# Mutating an antibody Fv against a bacterial RNA-binding protein

The target was a bacterial RNA-binding protein, or possibly one domain of it: MSKRENDSISIEDLMQLFIKENNLTKGMQKIKIEETWSKMMGPGVATHTSAVKLQNKTLLIHLTSSVLREELSYGKEKIIKMMNEEIGEEIITKLMLV

The starting Fv, with VH and VL each numbered sequentially: VH: QVQLVESGPGLVQPSQSLSITCTVSGFSRTNYLAHWVRQSPGKGLEWLGVIYAWGGKDYNAAFISRLSITKDNSKSQVFFKMNSLQPNDTAVYYCDRRLVRNEYSDYWGQGTLVTVSA VL: DVLMTQSPLSLPVSLGDQASISCRSSQTLVDSNGIYYLEWYLQKPGQSPKLLIYKVSNRAYGVPDRFSGSGSGTDFTLKISRVEAEDLGVYYCFQSLTSQHTFGGGTKLEIK

Co-folded model of the target and the binder:
Amino acid sequence: MSKRENDSISIEDLMQLFIKENNLTKGMQKIKIEETWSKMMGPGVATHTSAVKLQNKTLLIHLTSSVLREELSYGKEKIIKMMNEEIGEEIITKLMLV
Amino acid sequence: QVQLVESGPGLVQPSQSLSITCTVSGFSRTNYLAHWVRQSPGKGLEWLGVIYAWGGKDYNAAFISRLSITKDNSKSQVFFKMNSLQPNDTAVYYCDRRLVRNEYSDYWGQGTLVTVSA
Amino acid sequence: DVLMTQSPLSLPVSLGDQASISCRSSQTLVDSNGIYYLEWYLQKPGQSPKLLIYKVSNRAYGVPDRFSGSGSGTDFTLKISRVEAEDLGVYYCFQSLTSQHTFGGGTKLEIK
């Protein structure tokens, strides 16, 4: 039986709860992606990685080494597949090395 | 059952090359890293190098000029090659595989003794 | 290279004793995300090494709870609360924070 809750919980409070829960989920996902990147790629790549961002299934990796950026560019599809497999879901469809 | 086996030559003449193959049998994922470690008789563990899941490598600087590590994911094999062996390279050579996700487990082979004749 | 210094080199104990093994690194082993890259391995006589502890304090699969790891910065400790005969062997600490991975020199745990 559904019960209408009295608004001791306001619409504003519900919006804040949704935002808080959504931010926790995104934060946990970001940490998992960054850890997976570091473990898969090793310290040599990790120390040259200055940013890891995921937006709209595009993984954006900022690399401070142009030689490393070129080396990894030949294996983008393999990296996407490996990352998704370790994360356990297909959250990445495109990899950008910048 | 996952099994890891190193196979190598046993006896090597001075100045020759050493090749060891580390093969995994059973179910195996392609997302793994592999370390190579050796142990001279009566001595401690010496890290030689690693190949990461993506195919990149890090080598012990003392061996980088004569060491090559590669892998073939389709055959679940990792290859170790070291050139210009001398008698002080006599050791048991190990491969150790770690899955990227399962960092709380490792898998070592039994090791293979390589003797470089004097 | 990161130097990993273990002490003592040899640790004779009686069965049932607590044992404590020290590992000191020449630099901190933590990354920018707060993750430590410090592991402990045990090599029993005639066997291959096996992972015992990862990330300073996490027991590997199948490792009894009498093993505990602790430490931070450059100072790390492995403790065995009650030594059993199966614990005999050589203990190694290992760092993988840098591209030059390094083992400590080893600590031999042996019965008096």
């Amino acid at each position: 039986m559904s019960k209408r809750e009295n608004d001791s919980i306001s619409i504003e409070d519900l919006m804040q709860l949704f935002i808080k829960e959504n931010n926790l989920t995104k934060g946990m996902q970001k940490i998992k992606i960054e850890e997976t990147w570091s473990k898969m790629m090793g310290p040599g790549v990790a120390t040259h990685t200055s940013a890891v961002k995921l937006q709209n299934k595009t993984l954006l990796i900022h690399l401070t080494s142009s030689v490393l950026r070129e080396e990894l560019s030949y294996g983008k599809e393999k990296i996407i597949k490996m990352m998704n497999e370790e994360i356990g879901e297909e959250i990445i469809t495109k990899l950008m090395l910048v | 059952q996952v099994q890891l086996v190193e196979s190598g030559p046993g006896l090597v003449q001075p100045s020759q090359s050493l090749s060891i193959t580390c093969t995994v049998s059973g179910f195996s994922r392609t997302n793994y890293l592999a370390h190579w470690v050796r142990q001279s008789p009566g001595k401690g563990l010496e890290w030689l190098g690693v190949i990461y899941a993506w195919g990149g490598k890090d080598y012990n600087a003392a061996f980088i000029s004569r060491l090559s590590i590669t892998k073939d994911n389709s055959k679940s094999q990792v290859f170790f090659k070291m050139n210009s062996l001398q008698p002080n390279d006599t050791a048991v050579y190990y491969c150790d595989r770690r899955l990227v996700r399962n960092e709380y487990s490792d898998y070592w082979g039994q090791g293979t003794l390589v003797t470089v004749s004097a | 290279d990161v130097l990993m210094t273990q002490s003592p080199l040899s640790l004779p104990v009686s069965l049932g004793d607590q044992a404590s093994i020290s590992c000191r690194s020449s630099q901190t082993l933590v990354d920018s995300n707060g993750i430590y890259y410090l592991e402990w391995y045990l090599q029993k006589p005639g066997q291959s090494p096996k992972l015992l502890i990862y990330k300073v304090s996490n027991r590997a699969y199948g490792v009894p709870d009498r093993f505990s790891g602790s430490g931070s910065g450059t100072d790390f400790t492995l403790k065995i609360s009650r030594v059993e005969a199966e614990d005999l062997g050589v203990y190694y600490c290992f760092q993988s924070l840098t591209s030059q991975h390094t083992f400590g020199g080893g600590t031999k745990l042996e019965i008096k």

None of these binders was made or tested, and every structure and binding effect is a prediction.

Trial 1. VL Ser32→Lys strengthened the modelled interaction. The serine had no steady contact, whereas the longer lysine hydrogen-bonded to the backbone of target Thr49. The pose also shifted and VH Ala53 settled against target Met40, so the benefit may have extended beyond the new bond. This became the baseline.

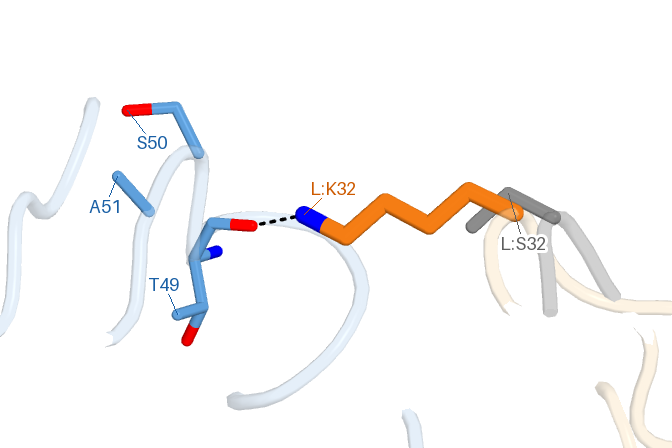
VL Ser32→Lys near target Thr49, Ser50 and Ala51, with the old side chain gray, the new one orange and target residues blue. Dashes in these pictures mark polar contacts in a single prediction; the description keeps to bonds found in a majority of the models.

Trial 2. VH Tyr52→Phe / VL Ser96→Asp was predicted to diminish binding sharply. Tyr52 had rested on target Met41, Gly42 and Pro43, while Ser96 only grazed Pro43. The variant could not be placed reliably, so either the missing hydroxyl or the added charge could have been responsible.

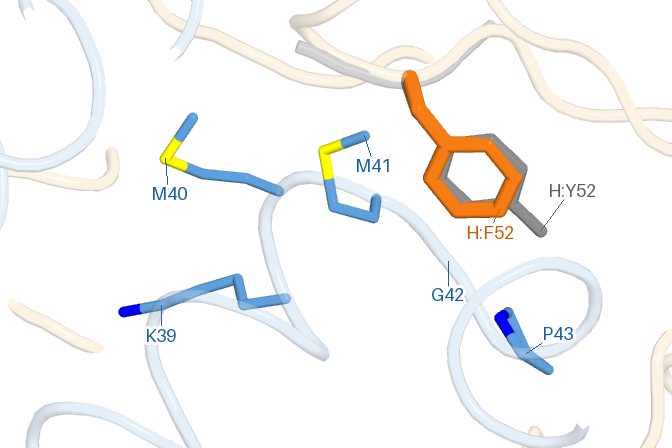
VH Tyr52→Phe beside target Met41, Gly42 and Pro43.

Trial 3. With VH Arg29→Asn / Tyr52→Gln / Asp58→Lys, the modelled interaction became far weaker. The mutations removed Arg29's salt bridge to target Glu86, took away the ring covering Met41 to Pro43, and reversed a charge at the edge of Pro43. No dependable pose emerged to separate these effects.

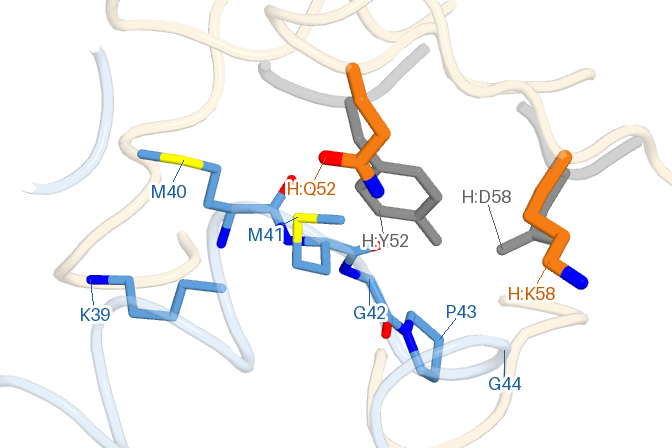
VH Tyr52→Gln / Asp58→Lys laid onto the baseline pose, near target Lys39 to Gly44.

Trial 4. VH Arg101→Val / Glu103→Asp was far inferior by the score. Arg101 had leaned on target Glu86 and bonded to it through its own backbone, but valine touched target Glu35 instead. Glu103's salt bridge to target Lys39 vanished, probably because aspartate was too short. VH Asn31 and Ala53 also lost packing contacts.

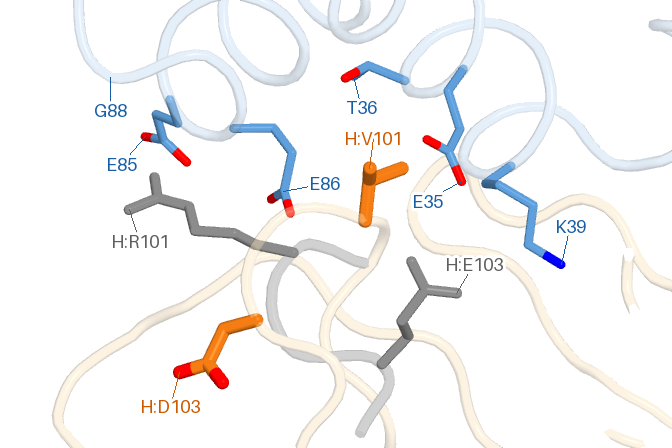
VH Arg101→Val / Glu103→Asp near target Glu35, Lys39 and Glu86.

Trial 5. VH Asn31→Gln / Arg101→Thr / VL Thr98→Ile greatly reduced predicted binding and left the pose uncertain. Asn31 had hydrogen-bonded to target Glu85, Glu86 and the backbone of Met82, an arrangement that a longer amide might not fit. Arg101's hold on Glu86 was also at stake, while Thr98 had merely brushed target Pro43.

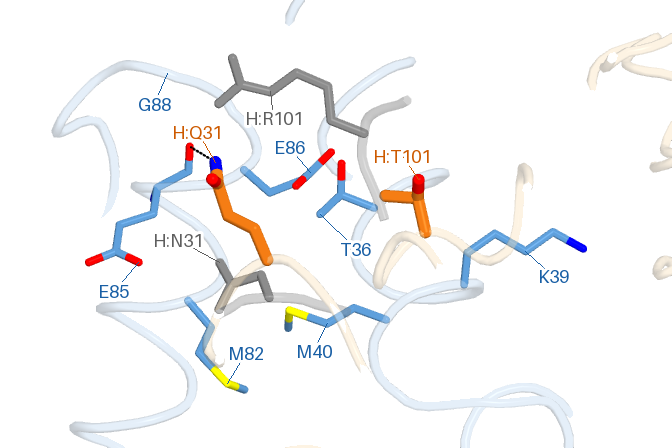
VH Asn31→Gln / Arg101→Thr near target Met82, Glu85 and Glu86.

Trial 6. VH Val100→Ile left the modelled interaction about the same. This CDR-H3 position kept its contact with target Glu86 and traded Met40 for Lys39, while VH Ala53 also lost Met40. The extra carbon seemed to rearrange the packing without improving it, and the baseline kept valine.

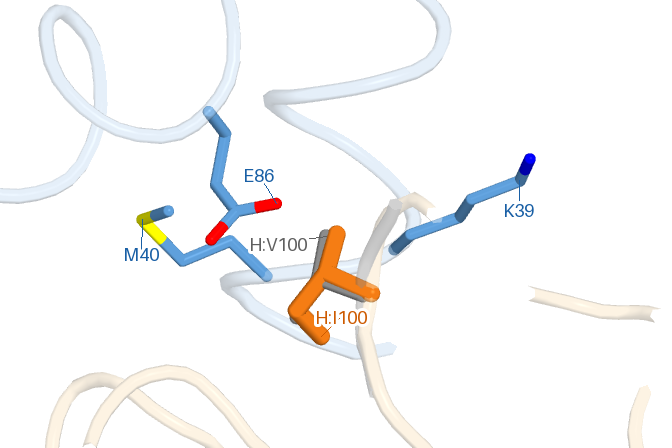
VH Val100→Ile among target Lys39, Met40 and Glu86.

Trial 7. VH Tyr52→Ile made the modelled interaction much weaker, with no trustworthy pose. Here the loss could be assigned to Tyr52 alone. Its flat ring probably suited the exposed backbone around target Gly42 and the ring of Pro43 better than a branched side chain did.

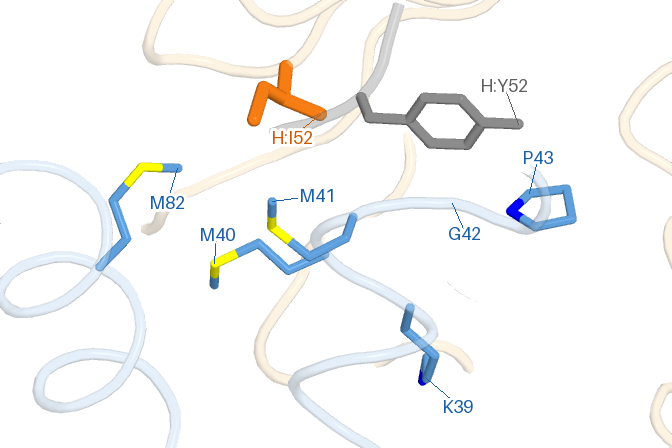
VH Tyr52→Ile laid onto the baseline pose, beside target Met41, Gly42 and Pro43.

Trial 8. VH Asn102→Ser / VL Asn33→Ile was predicted to boost binding. Neither residue at VH 102 made steady contact. VL Asn33 had only skimmed target Glu34, whereas isoleucine packed against Glu34 and Glu35, presumably on their nonpolar stems. VL Tyr37 also gained contact with target Lys39. The new packing was a plausible cause, though neither mutation was tried alone, and both joined the baseline.

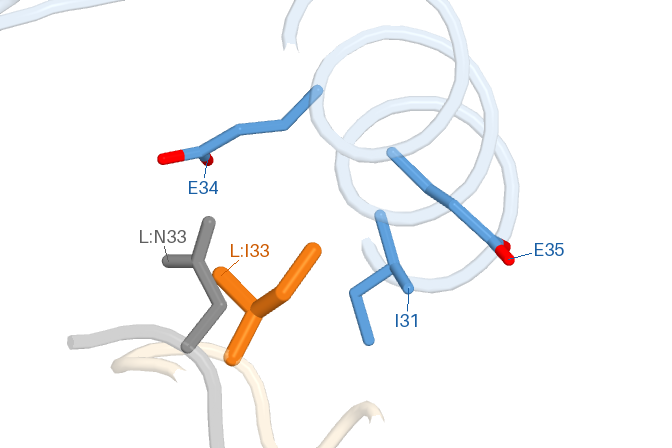
VL Asn33→Ile near target Ile31, Glu34 and Glu35.

Trial 9. VH Leu33→Glu / VL Tyr37→Arg / Thr98→Gly proved far inferior by the score and gave no reliable pose. Tyr37 had lain against target Lys39, where arginine would risk repulsion. Leu33 and Thr98 had only light contact with target Lys39 and Pro43, respectively, but their share of the loss was unknown.

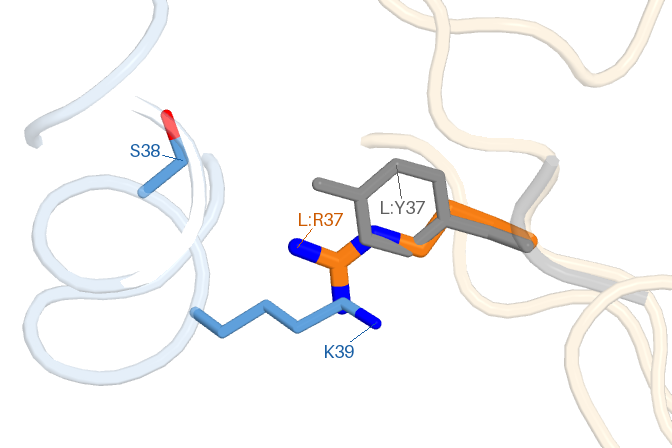
VL Tyr37→Arg laid onto the baseline pose, beside target Ser38 and Lys39.

Trial 10. VL Ser96→Arg sharply diminished predicted binding. The serine had sat at the fringe of target Pro43, but the arginine met target Tyr74 in a different pose altogether. The original arrangement may have had no room for a large, charged residue here.

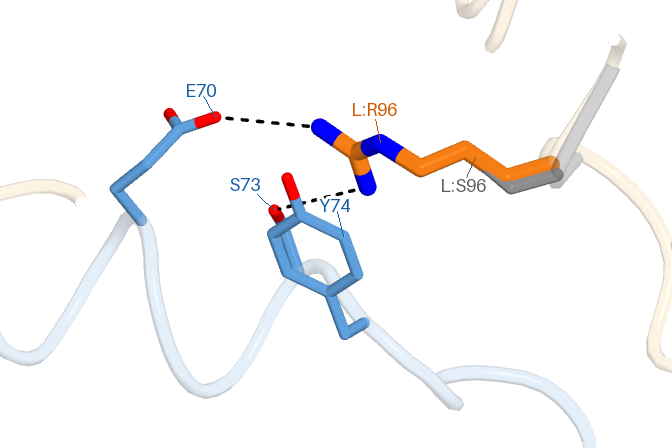
VL Ser96→Arg near target Glu70, Ser73 and Tyr74, with the old binder laid onto the new pose.

Trial 11. VH Ala53→Pro / Gly55→Asp / Val100→Ile was superior by the score. Proline kept alanine's contact with target Met82 and added Met40. Aspartate formed a salt bridge to target Lys78 where glycine had made no steady contact. Ile100 retained target Lys39 and Glu86 but gave up Met40. Since Val100→Ile had been neutral on an earlier baseline, the CDR-H2 mutations were the likelier contributors. All three were carried forward.

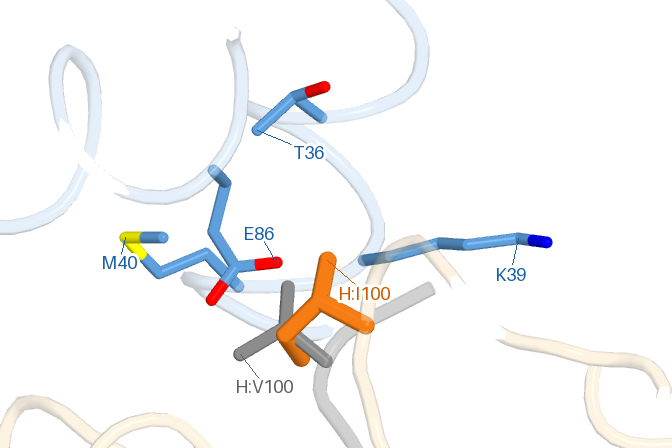
VH Val100→Ile among target Thr36, Lys39, Met40 and Glu86.

Trial 12. The modelled interaction weakened with VH Leu99→Asp / VL Asp31→Asn. Neither position steadily touched the target before or after. Elsewhere, VH Ile100 gained a backbone hydrogen bond to target Lys39 and some like charges moved apart, so the contacts did not explain the decline.

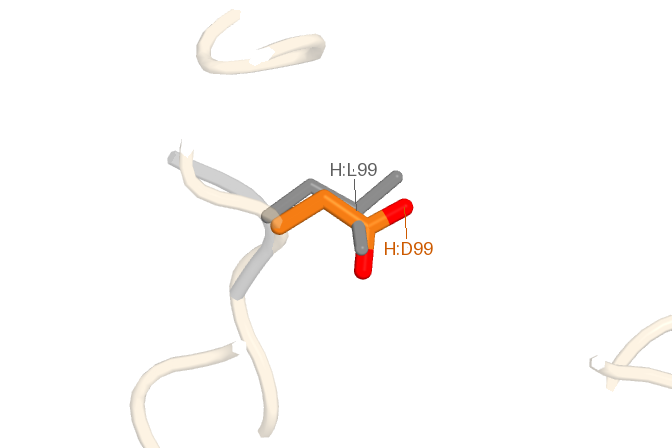
VH Leu99→Asp, with no target residue close enough to be drawn.

Trial 13. VH Asn31→Ile / Arg101→Phe / VL Tyr37→Arg was predicted to diminish binding severely, and its pose was unresolved. Isoleucine could not reproduce Asn31's side-chain hydrogen bonds, and arginine again risked repelling target Lys39. Phenylalanine removed Arg101's like-charge pairing with target Lys32, but also the positive charge beside Glu86.

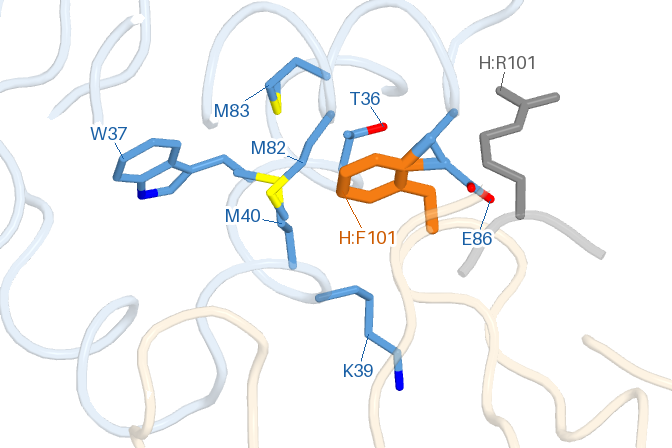
VH Arg101→Phe near target Thr36, Lys39, Met40 and Glu86.

Trial 14. VH Leu33→Gln / Leu99→Asp / VL Ser99→Thr was about level by the score. Gln33 hydrogen-bonded to the backbone of target Lys39, and Thr99 packed on target Pro43, where their predecessors had made only glancing contact. Asp99 again had no steady partner. It may have offset those gains, but it was never tried alone. The baseline stood.

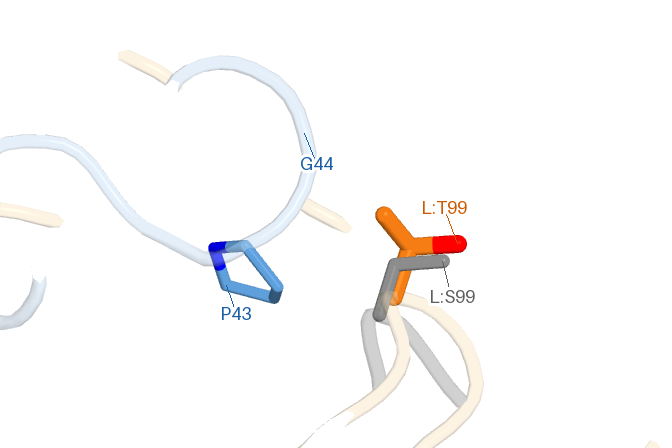
VL Ser99→Thr beside target Pro43 and Gly44.

Trial 15. VH Asn31→Lys / Trp54→Tyr left the modelled interaction far weaker. Lys31 formed a salt bridge with target Glu85 but lost asparagine's hydrogen bonds to Met82 and Glu86. Trp54 had bonded to the backbone of target Met41 and packed against Met41, Val45 and Leu72. Tyrosine lost that bond and Val45, while gaining Met40, Lys78, Ile79 and Met82. These broader contacts apparently did not compensate for the specific ones lost.

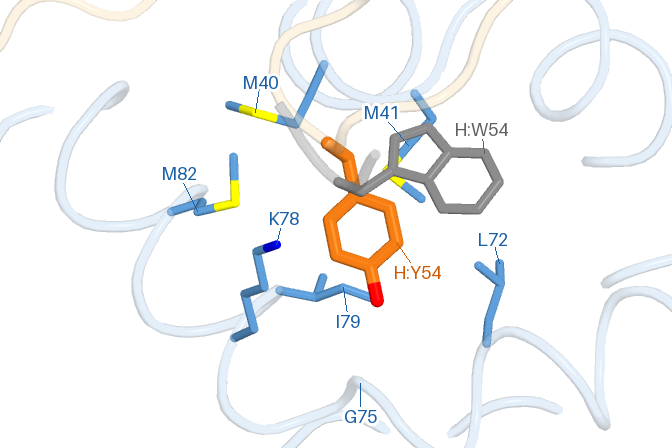
VH Trp54→Tyr among target Met40, Met41, Leu72, Lys78, Ile79 and Met82.

Trial 16. Predicted binding fell steeply with VH Asn31→Glu / Tyr52→Pro / Ile100→Tyr, and no credible pose remained. Glutamate would face the acidic target Glu85 and Glu86, proline removed the aromatic cover over Met41 to Pro43, and tyrosine might crowd Lys39 and Glu86. Any of these could have contributed.

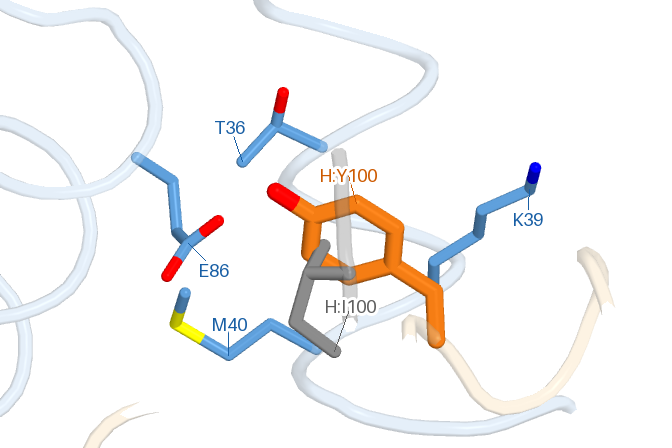
VH Ile100→Tyr laid onto the baseline pose, near target Lys39, Met40 and Glu86.

The best design came from trial 11 and carried VH Ala53→Pro / Gly55→Asp / Val100→Ile / Asn102→Ser with VL Ser32→Lys / Asn33→Ile. It was far superior to the start by the score, and its interface was predicted with confidence.

Its sequence was: VH: QVQLVESGPGLVQPSQSLSITCTVSGFSRTNYLAHWVRQSPGKGLEWLGVIYPWDGKDYNAAFISRLSITKDNSKSQVFFKMNSLQPNDTAVYYCDRRLIRSEYSDYWGQGTLVTVSA VL: DVLMTQSPLSLPVSLGDQASISCRSSQTLVDKIGIYYLEWYLQKPGQSPKLLIYKVSNRAYGVPDRFSGSGSGTDFTLKISRVEAEDLGVYYCFQSLTSQHTFGGGTKLEIK

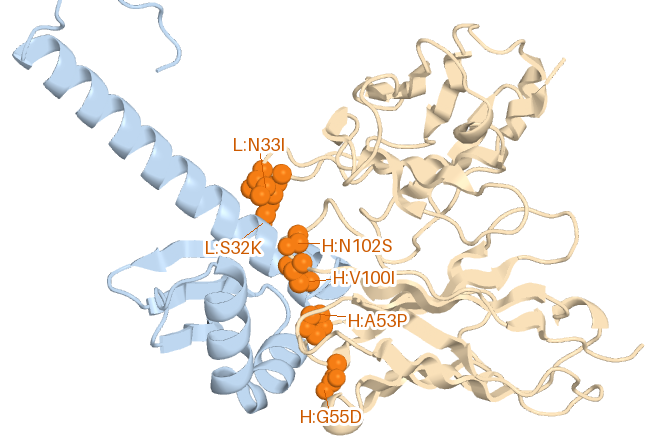
The final complex, with the target pale blue, the binder pale orange and side chains that differ from the start as orange spheres.

The predictions favored a binder centered on CDR-H2, with VH Tyr52 over target Met41 to Pro43 and VH Trp54 against Met41, Val45 and Leu72. Beside them, the best design placed a compact proline at VH 53 against Met40 and Met82, and an acid at VH 55 opposite Lys78. Target Glu85 and Glu86 were well served by the short amide of VH Asn31, with VH Arg101 and valine or isoleucine at VH 100 packing on Glu86. Target Lys39 suited a long acid at VH 103 and a ring at VL 37. VL also supplied isoleucines at 33 and 35 along target Glu34 and Glu35, Lys55 to pair with Glu35, and Lys32 to reach the backbone of Thr49.

The predictions argued against replacing VH Tyr52 or putting a charge at VL 96. Changes to VH Asn31, Trp54, Arg101 and Glu103, or to VL Tyr37, also accompanied large predicted losses, though always alongside other mutations.